A tyrosine stands out in the site where this binder docks, flanked by arginines and close to a short run of threonine, alanine and valine. It belongs to the target, a DNA-binding helix-turn-helix protein from Providencia, whose sequence here may be just one domain. The binder is a helical minibinder of 94 residues. All structures and binding effects described here are computed predictions, and none is an experimental measurement.

Target sequence: MEYRSMSSDVLVTTLIGNKIKGLRRDAGYTAVEFAQLIGCKSAQQLYRYERGINKIDIDTLVSALKILRVDIKEFFNEVMWEIQ

Starting binder: QLLDLIKGLSPKGRRLFNKLLRLQKKLIEKNGLSGEEARIAFREMVKRAAKNDKLLAAMEAETGEEVTEEELEEEAEVIAKKSLKAAKAAIAAQ

Predicted complex (target, then binder):
């Protein structure tokens, strides 16, 4: 369950990372496998994205969603819904 | 051979594998796996754990950054569940 009371800046970065983590794990990718597939340098770089410590760049996000076979419009609809 | 893959695990890979054994036991009981499903799931688990160990070691050597024990433990569940799914798919394809 995601919280709706987080601040907008931290909320968006954290929500995107948390959703990617959930989608990755549900698809059955370990962090190291997924990092390799989407072009991250390390599993640690991916973990930092997933925890919202680092802001994910658009190219990496698009790559991640393509590997996960997730519609980018639906992904962002859910993210934006949760911050309102 | 599966034994060779198990013997080749790094110390970190062995800790992951030990957690995988515990998770697999729980998943077999929870899902009521047949003996054949369990054997296939174990084979898939060993292959995936060994692949993960090699990829992780290579990334850690290249970057100098190591995953924490907590992060490694979280990946055990992903491997165990994927291995179970693969076993069920293999049986269904017979």
């Amino acid at each position: 369950m995601e919280y709706r009371s987080m601040s907008s800046d931290v909320l968006v970065t954290t929500l995107i990372g948390n959703k990617i983590k959930g989608l990755r794990r549900d698809a059955g990718y370990t962090a190291v496998e997924f990092a390799q597939l989407i072009g991250c340098k390390s599993a640690q770089q991916l973990y930092r994205y997933e925890r919202g410590i680092n802001k994910i760049d658009i190219d990496t996000l698009v790559s991640a969603l393509k590997i996960l076979r997730v519609d980018i419009k639906e992904f962002f609809n859910e993210v934006m819904w949760e911050i309102q | 051979q599966l034994l060779d893959l198990i013997k080749g695990l790094s110390p970190k890979g062995r800790r992951l594998f030990n957690k995988l054994l515990r998770l697999q036991k729980k998943l077999i009981e929870k899902n009521g796996l047949s003996g054949e499903e369990a054997r296939i799931a174990f084979r898939e688990m060993v292959k995936r754990a060994a692949k993960n160990d090699k990829l992780l070691a290579a990334m850690e050597a290249e970057t100098g950054e190591e995953v924490t024990e907590e992060e490694l433990e979280e990946e055990a569940e992903v491997i165990a569940k994927k291995s179970l799914k693969a076993a069920k798919a293999a049986i269904a394809a017979q």

The binder faces the target with helix 3, helix 4 and the loop between them. Each variant is built from the best design so far, called the reference, and compared with it. Target residues are always marked as such, as in target Tyr47, and all others belong to the binder.

## Variant 1: Met59→Gln

Met59 in helix 3 lies against target Val32, Ala35, Gln36 and Ser42. With Met59→Gln, the variant scores level with the starting design, which remains the reference.

Glutamine hydrogen-bonds to the backbone of target Val32 and Ala43 but gives up the packing against target Ala35 and Gln36. The new polar contacts seem to roughly repay what is lost.

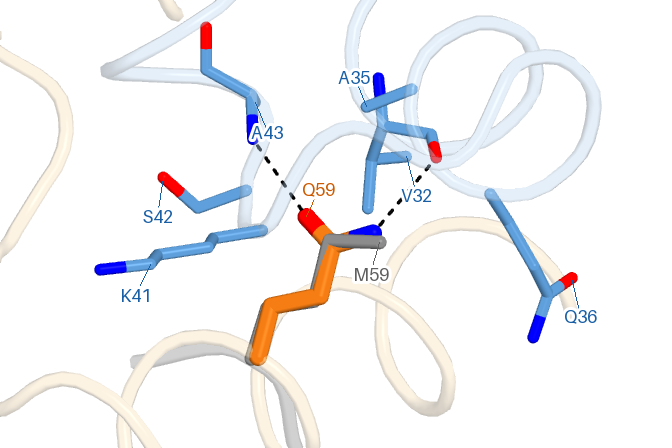
Met59→Gln beside target Val32, Ser42 and Ala43, with the old side chain gray, the new one orange and target residues blue. These views use one predicted model apiece and draw its polar contacts as dashes; the text counts only contacts that most of the models share.

## Variant 2: Thr63→Leu

Thr63→Leu replaces a small polar residue in helix 3 that rests on target Ser42. The edit is predicted to weaken binding greatly and is dropped.

No reliable bound arrangement emerges, so there are no new contacts to inspect. A larger, purely hydrophobic side chain may fit poorly against this polar part of the target.

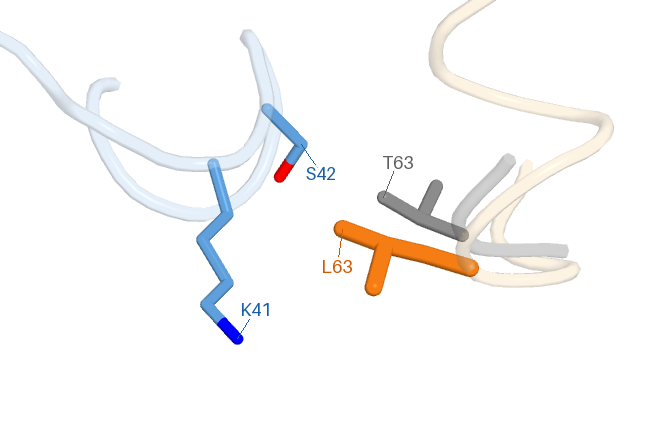
Thr63→Leu near target Lys41 and Ser42.

## Variant 3: Gln1→Asn, Met59→Gln, Val67→Leu

Met59→Gln returns alongside Gln1→Asn, at a terminus with no lasting target contact, and Val67→Leu, in the loop where valine touches target Tyr47. The variant scores far above the reference and replaces it, carrying all three edits forward.

The longer Leu67 reaches target Ala43 and Gln44 as well as the tyrosine. Gln59 again bonds to the target backbone, and Lys51 gains a salt bridge to target Glu33. Since Met59→Gln alone is neutral, fuller packing by Leu67 is a plausible explanation, although that edit is not tested alone.

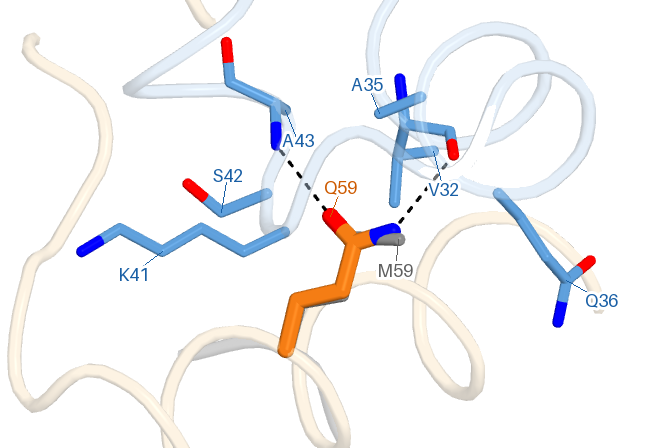
Met59→Gln in this variant, near target Val32, Ser42 and Ala43.

## Variant 4: Glu73→Ser

Glu73 sits in helix 4 without consistently touching the target. Glu73→Ser leaves predicted binding essentially unchanged and is not kept.

Serine also stays clear of the target, which probably explains the indifference. Glu75 loses a hydrogen bond to the backbone of target Val32 at no evident cost.

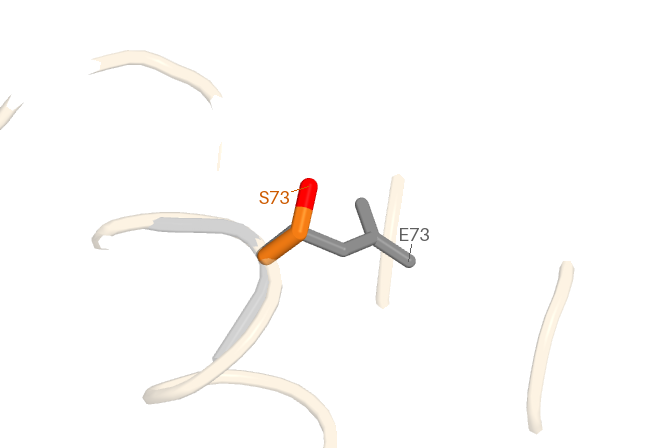
Glu73→Ser, with no target residue near enough to draw.

## Variant 5: Leu55→Ile, Gln59→Met

In helix 3, Leu55→Ile alters a residue lying on target Val32 and Glu33, while Gln59→Met removes the amide that bonds to the target backbone. Together they score below the reference and are discarded.

Ile55 keeps target Val32 but exchanges target Glu33 for Gln36, and the Lys51 salt bridge disappears. Met59 packs broadly without the hydrogen bonds. Methionine and glutamine score alike in variant 1, so suspicion leans toward the beta-branched isoleucine, but either edit could contribute.

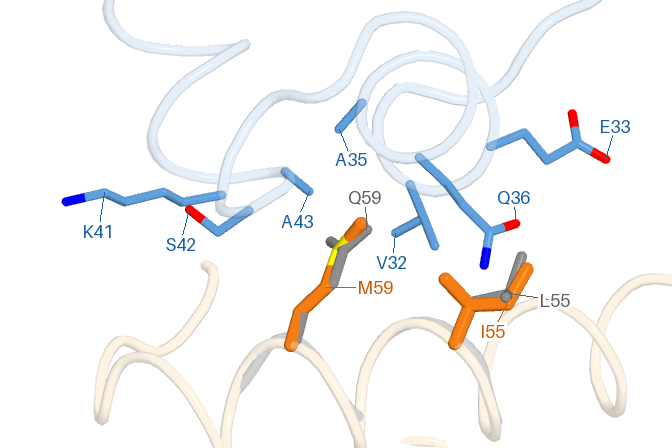
Gln59→Met and Leu55→Ile with target Val32, Glu33, Gln36 and Ala43.

## Variant 6: Leu56→Val, Leu67→Thr

Leu56→Val shortens a helix 3 side chain touching target Val32, and Leu67→Thr shortens the loop residue spanning target Ala43, Gln44 and Tyr47. The pair is predicted to diminish binding, so both leucines stay.

Val56 still meets its partner, but Thr67 only grazes target Gln44. Lost loop packing is the likely cost, consistent with variant 3, and contacts gained elsewhere apparently do not make up for it.

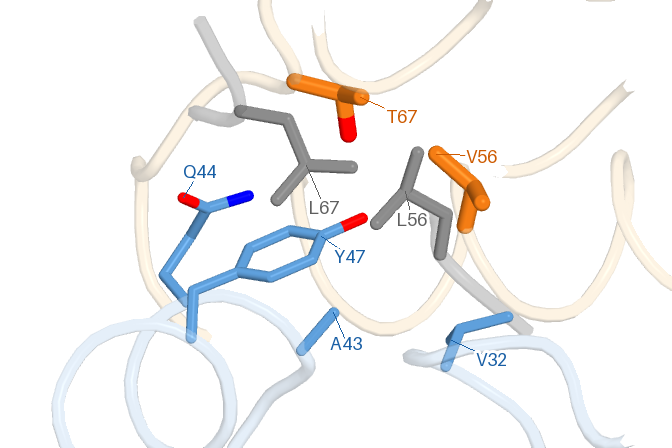
Leu67→Thr and Leu56→Val with target Val32, Ala43, Gln44 and Tyr47.

## Variant 7: Thr63→Gln, Glu75→Thr, Val78→Trp

Thr63→Gln changes a residue now touching target Lys41. In helix 4, Glu75→Thr replaces a side chain that hydrogen-bonds to target Tyr47 and the backbone of target Ala31 and Val32. Val78→Trp enlarges one nestled against target Arg25, Gly28, Tyr29 and Thr30. The variant scores far below the reference and is set aside.

The binder has no dependable placement. Tryptophan may be too bulky, or threonine too short to preserve the hydrogen bonds, but the three effects cannot be separated.

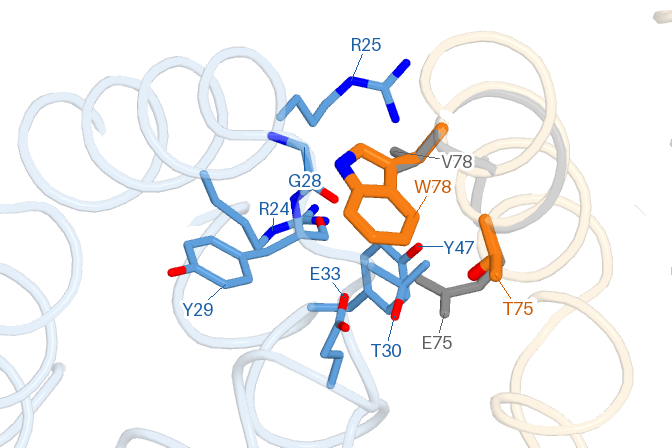
Val78→Trp and Glu75→Thr laid onto the reference pose, near target Arg25, Gly28, Thr30 and Tyr47.

## Variant 8: Gln59→His, Glu65→Trp, Glu75→Lys

Gln59→His and Glu75→Lys alter two residues that bond to the target backbone. Glu65→Trp replaces a loop residue that touches target Gln44 and pairs with target Arg48. Predicted binding weakens sharply, and none of the edits is kept.

Where this variant would sit is uncertain. Removing two acids and adding a lysine probably suits an arginine-rich surface poorly, though the new rings could also interfere.

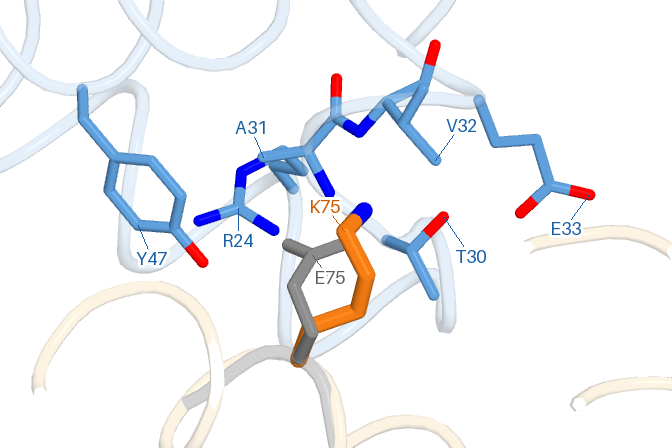
Glu75→Lys overlaid on the reference pose, with target Arg24, Ala31, Val32 and Tyr47.

## Variant 9: Glu60→Asn, Glu65→Leu, Glu77→Trp

Glu60→Asn affects a helix 3 residue with no stable target contact. Glu65→Leu in the loop and Glu77→Trp in helix 4 replace the salt-bridge partners of target Arg48 and Arg25, respectively. This combination scores below the reference, which stands.

Leu65 still touches target Gln44 and Trp77 lies against target Arg25, but neither can form a salt bridge. Glu75 also loses its hydrogen bond to target Tyr47. Hydrophobic contact appears to be a poor substitute for charge pairing here.

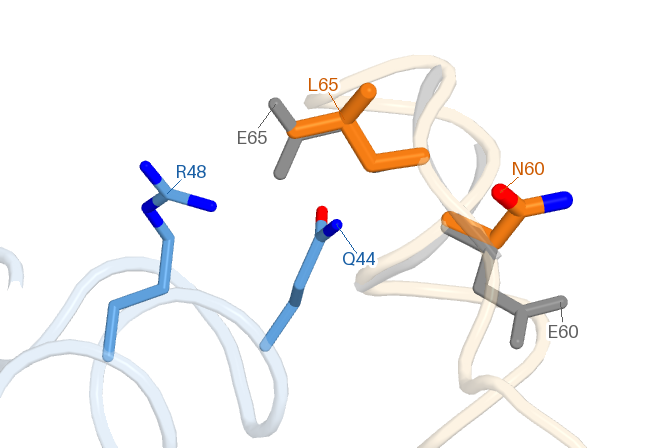
Glu65→Leu and Glu60→Asn, shown with target Gln44 and Arg48.

## Variant 10: Glu75→Arg

Glu75→Arg is a lone edit to the residue that packs against target Thr30, Ala31 and Tyr47 and bonds to the target backbone. It is predicted to diminish binding severely and is rejected.

No convincing complex is modelled. Backbone NH groups need a hydrogen-bond acceptor, which glutamate supplies and arginine's side chain does not. Extra length and a positive charge near target Arg24 probably add to the mismatch, as may also happen with lysine in variant 8.

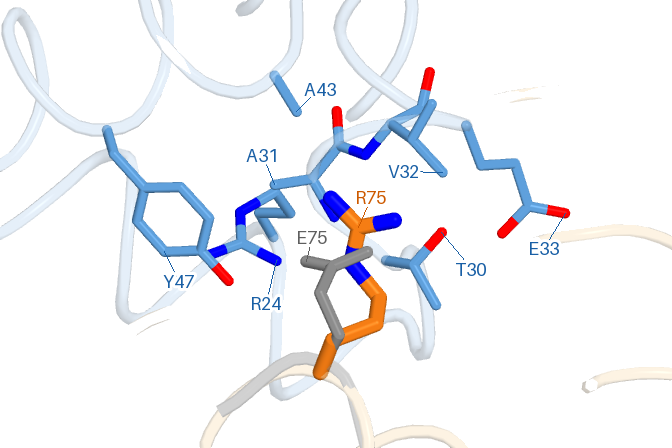
Glu75→Arg placed on the reference pose, among target Arg24, Thr30, Ala31, Val32 and Tyr47.

## Variant 11: Val78→Leu, Lys82→Glu

Val78→Leu adds a carbon to the helix 4 residue lying against target Arg25 and Gly28 through Thr30. Lys82→Glu, one turn along, reverses the charge of a residue bonded to the backbone of target Gly28. The variant scores below the reference and goes no further.

Leu78 touches the same residues as valine, so its size brings no new partners. Glu82 keeps its contact but cannot donate a hydrogen bond to a backbone carbonyl. That loss, or crowding by leucine, could account for the decline.

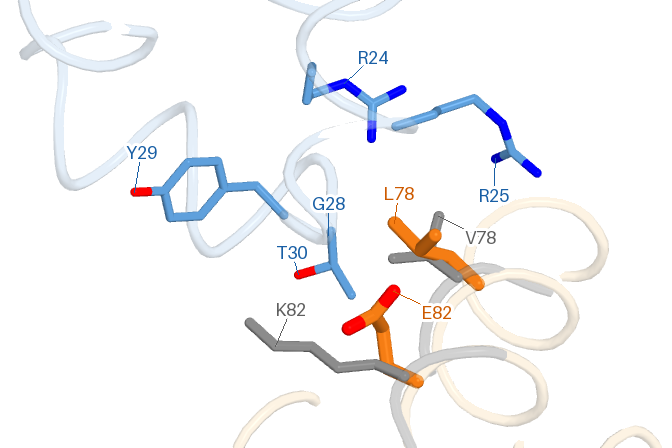
Val78→Leu and Lys82→Glu beside target Arg25, Gly28, Tyr29 and Thr30.

## Variant 12: Leu56→Met, Glu66→Gln, Ile79→Pro

Leu56→Met changes a contact with target Val32, Glu66→Gln a loop residue that brushes target Gln44, and Ile79→Pro a helix 4 residue resting on target Thr30. The edits are predicted to weaken binding by a wide margin and are abandoned.

All three positions keep their partners, so their own contacts do not explain the drop. Proline lacks the backbone NH that a helix relies on and may distort helix 4. In keeping with such a shift, Leu67 and Glu71 each lose an interaction with target Tyr47.

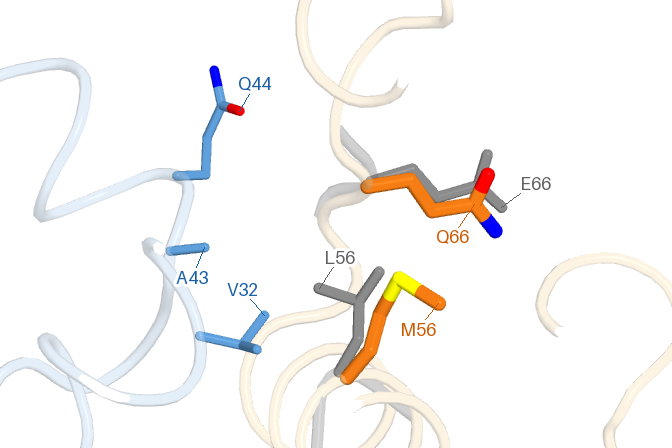
Leu56→Met and Glu66→Gln with target Val32, Ala43 and Gln44.

## Variant 13: Glu65→Arg

Glu65→Arg reverses the charge of the loop residue that touches target Gln44 and pairs with target Arg48. It scores below the reference, and glutamate is retained.

Arg65 preserves the packing but loses the salt bridge, while Glu71 and Glu74 lose contacts with target Arg51. Along with variants 8 and 9, this suggests that position 65 benefits from a negative charge.

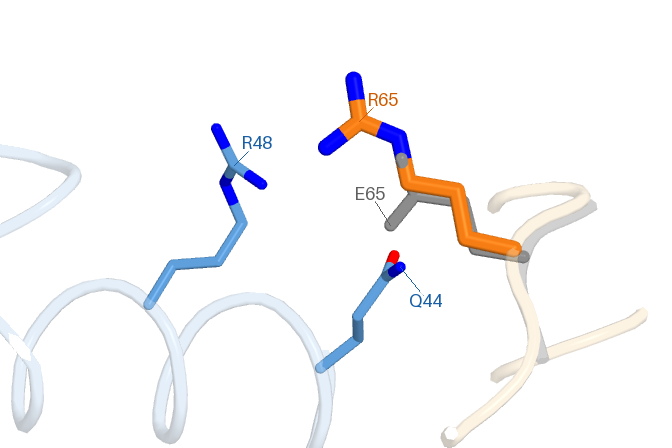
Glu65→Arg next to target Gln44 and Arg48.

## Variant 14: Leu20→Ala

Leu20→Ala trims a helix 2 residue that makes no persistent contact with the target. The edit is predicted to boost binding, and the variant becomes the reference.

Ala20 does not engage the target either. Elsewhere, the binder's own Arg48 takes over from Lys51 in pairing with target Glu33 and bonds to the backbone of target Gly28, while Gln59 and Leu67 each lose a contact. The helices may settle differently around the smaller side chain, but the contacts offer no clear explanation.

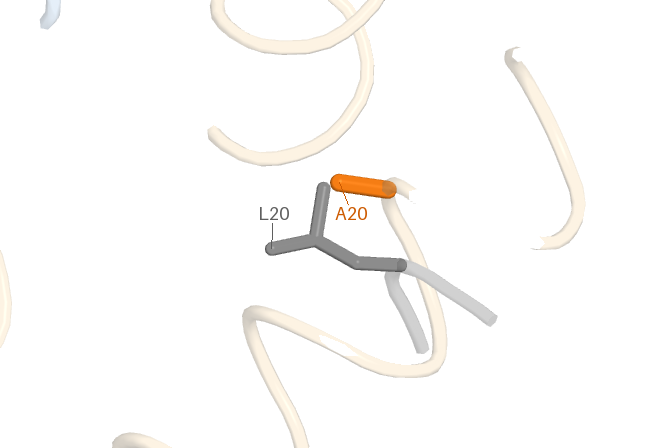
Leu20→Ala, too far from the target for any of its residues to appear.

## Variant 15: Lys51→Arg

Lys51 in helix 3 now only skims target Glu33. Lys51→Arg makes no appreciable difference to predicted binding, so the reference keeps lysine.

Arginine engages that glutamate just as faintly. Keeping the same charge at a marginal contact seems to matter little, despite some exchange of polar contacts elsewhere.

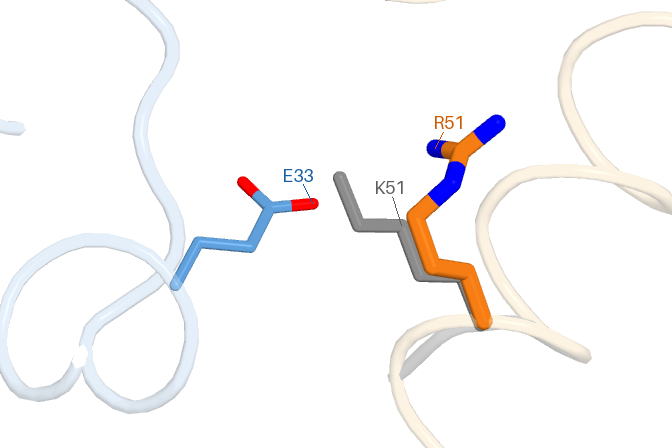
Lys51→Arg near target Glu33.

## Variant 16: Asn52→Val, Glu75→Asn

Asn52→Val replaces a helix 3 residue that hydrogen-bonds to target Thr30 and Glu33 and touches target Val32. Glu75→Asn shortens and neutralizes a residue that now pairs with target Arg24 and Arg25 while bonding to target Ala31 and Tyr47. The variant scores above the reference, and both edits are adopted.

Val52 packs against target Val32 and Glu33. Asn75 gives up the salt bridges but hydrogen-bonds to target Tyr47 and the backbone of both target Ala31 and Val32, while Glu74 picks up target Arg24. Position 75 therefore seems to need well-placed hydrogen bonds more than negative charge, although neither edit can be credited alone.

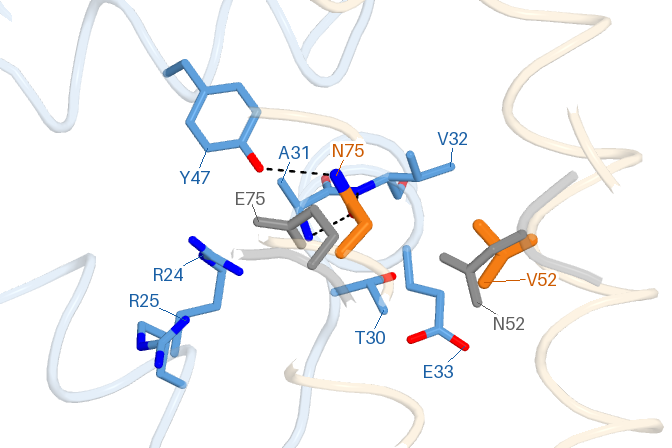
Glu75→Asn and Asn52→Val with target Arg24, Thr30, Ala31, Val32, Glu33 and Tyr47.

## What the predictions favor

Variant 16 is the best design overall and scores far above the start. It carries Gln1→Asn, Leu20→Ala, Asn52→Val, Met59→Gln, Val67→Leu and Glu75→Asn, and its interface is modelled with confidence.

Final binder: NLLDLIKGLSPKGRRLFNKALRLQKKLIEKNGLSGEEARIAFREMVKRAAKVDKLLAAQEAETGEELTEEELEENAEVIAKKSLKAAKAAIAAQ

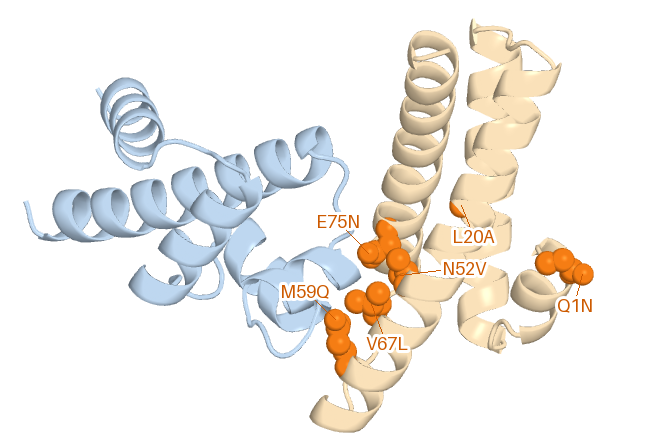
The final complex, with the target pale blue, the binder pale orange and side chains that differ from the start as orange spheres.

At the center of the site, the predictions favor side chains that hydrogen-bond to the target backbone. Position 75 suits asparagine or glutamate, both of which also bond to target Tyr47. Gln59 reaches the backbone of target Val32 and Ala43, though alone it scores no higher than methionine.

Around these, they favor modestly sized hydrophobic residues: Val52, Leu55 and Leu56 on target Val32, Leu67 on target Tyr47, and Val78 and Ile79 on target Thr30. The target's arginines are met by acids, with Glu65 facing target Arg48, Glu71 facing target Arg51, and Glu74 and Glu77 covering target Arg24 and Arg25. Away from the interface, alanine is preferred to leucine at position 20.

Single edits argue against arginine at 65 or 75 and leucine at 63. With less certainty, combined edits argue against threonine at 67, larger residues at 78, hydrophobic replacements for the paired glutamates, and proline within helix 4.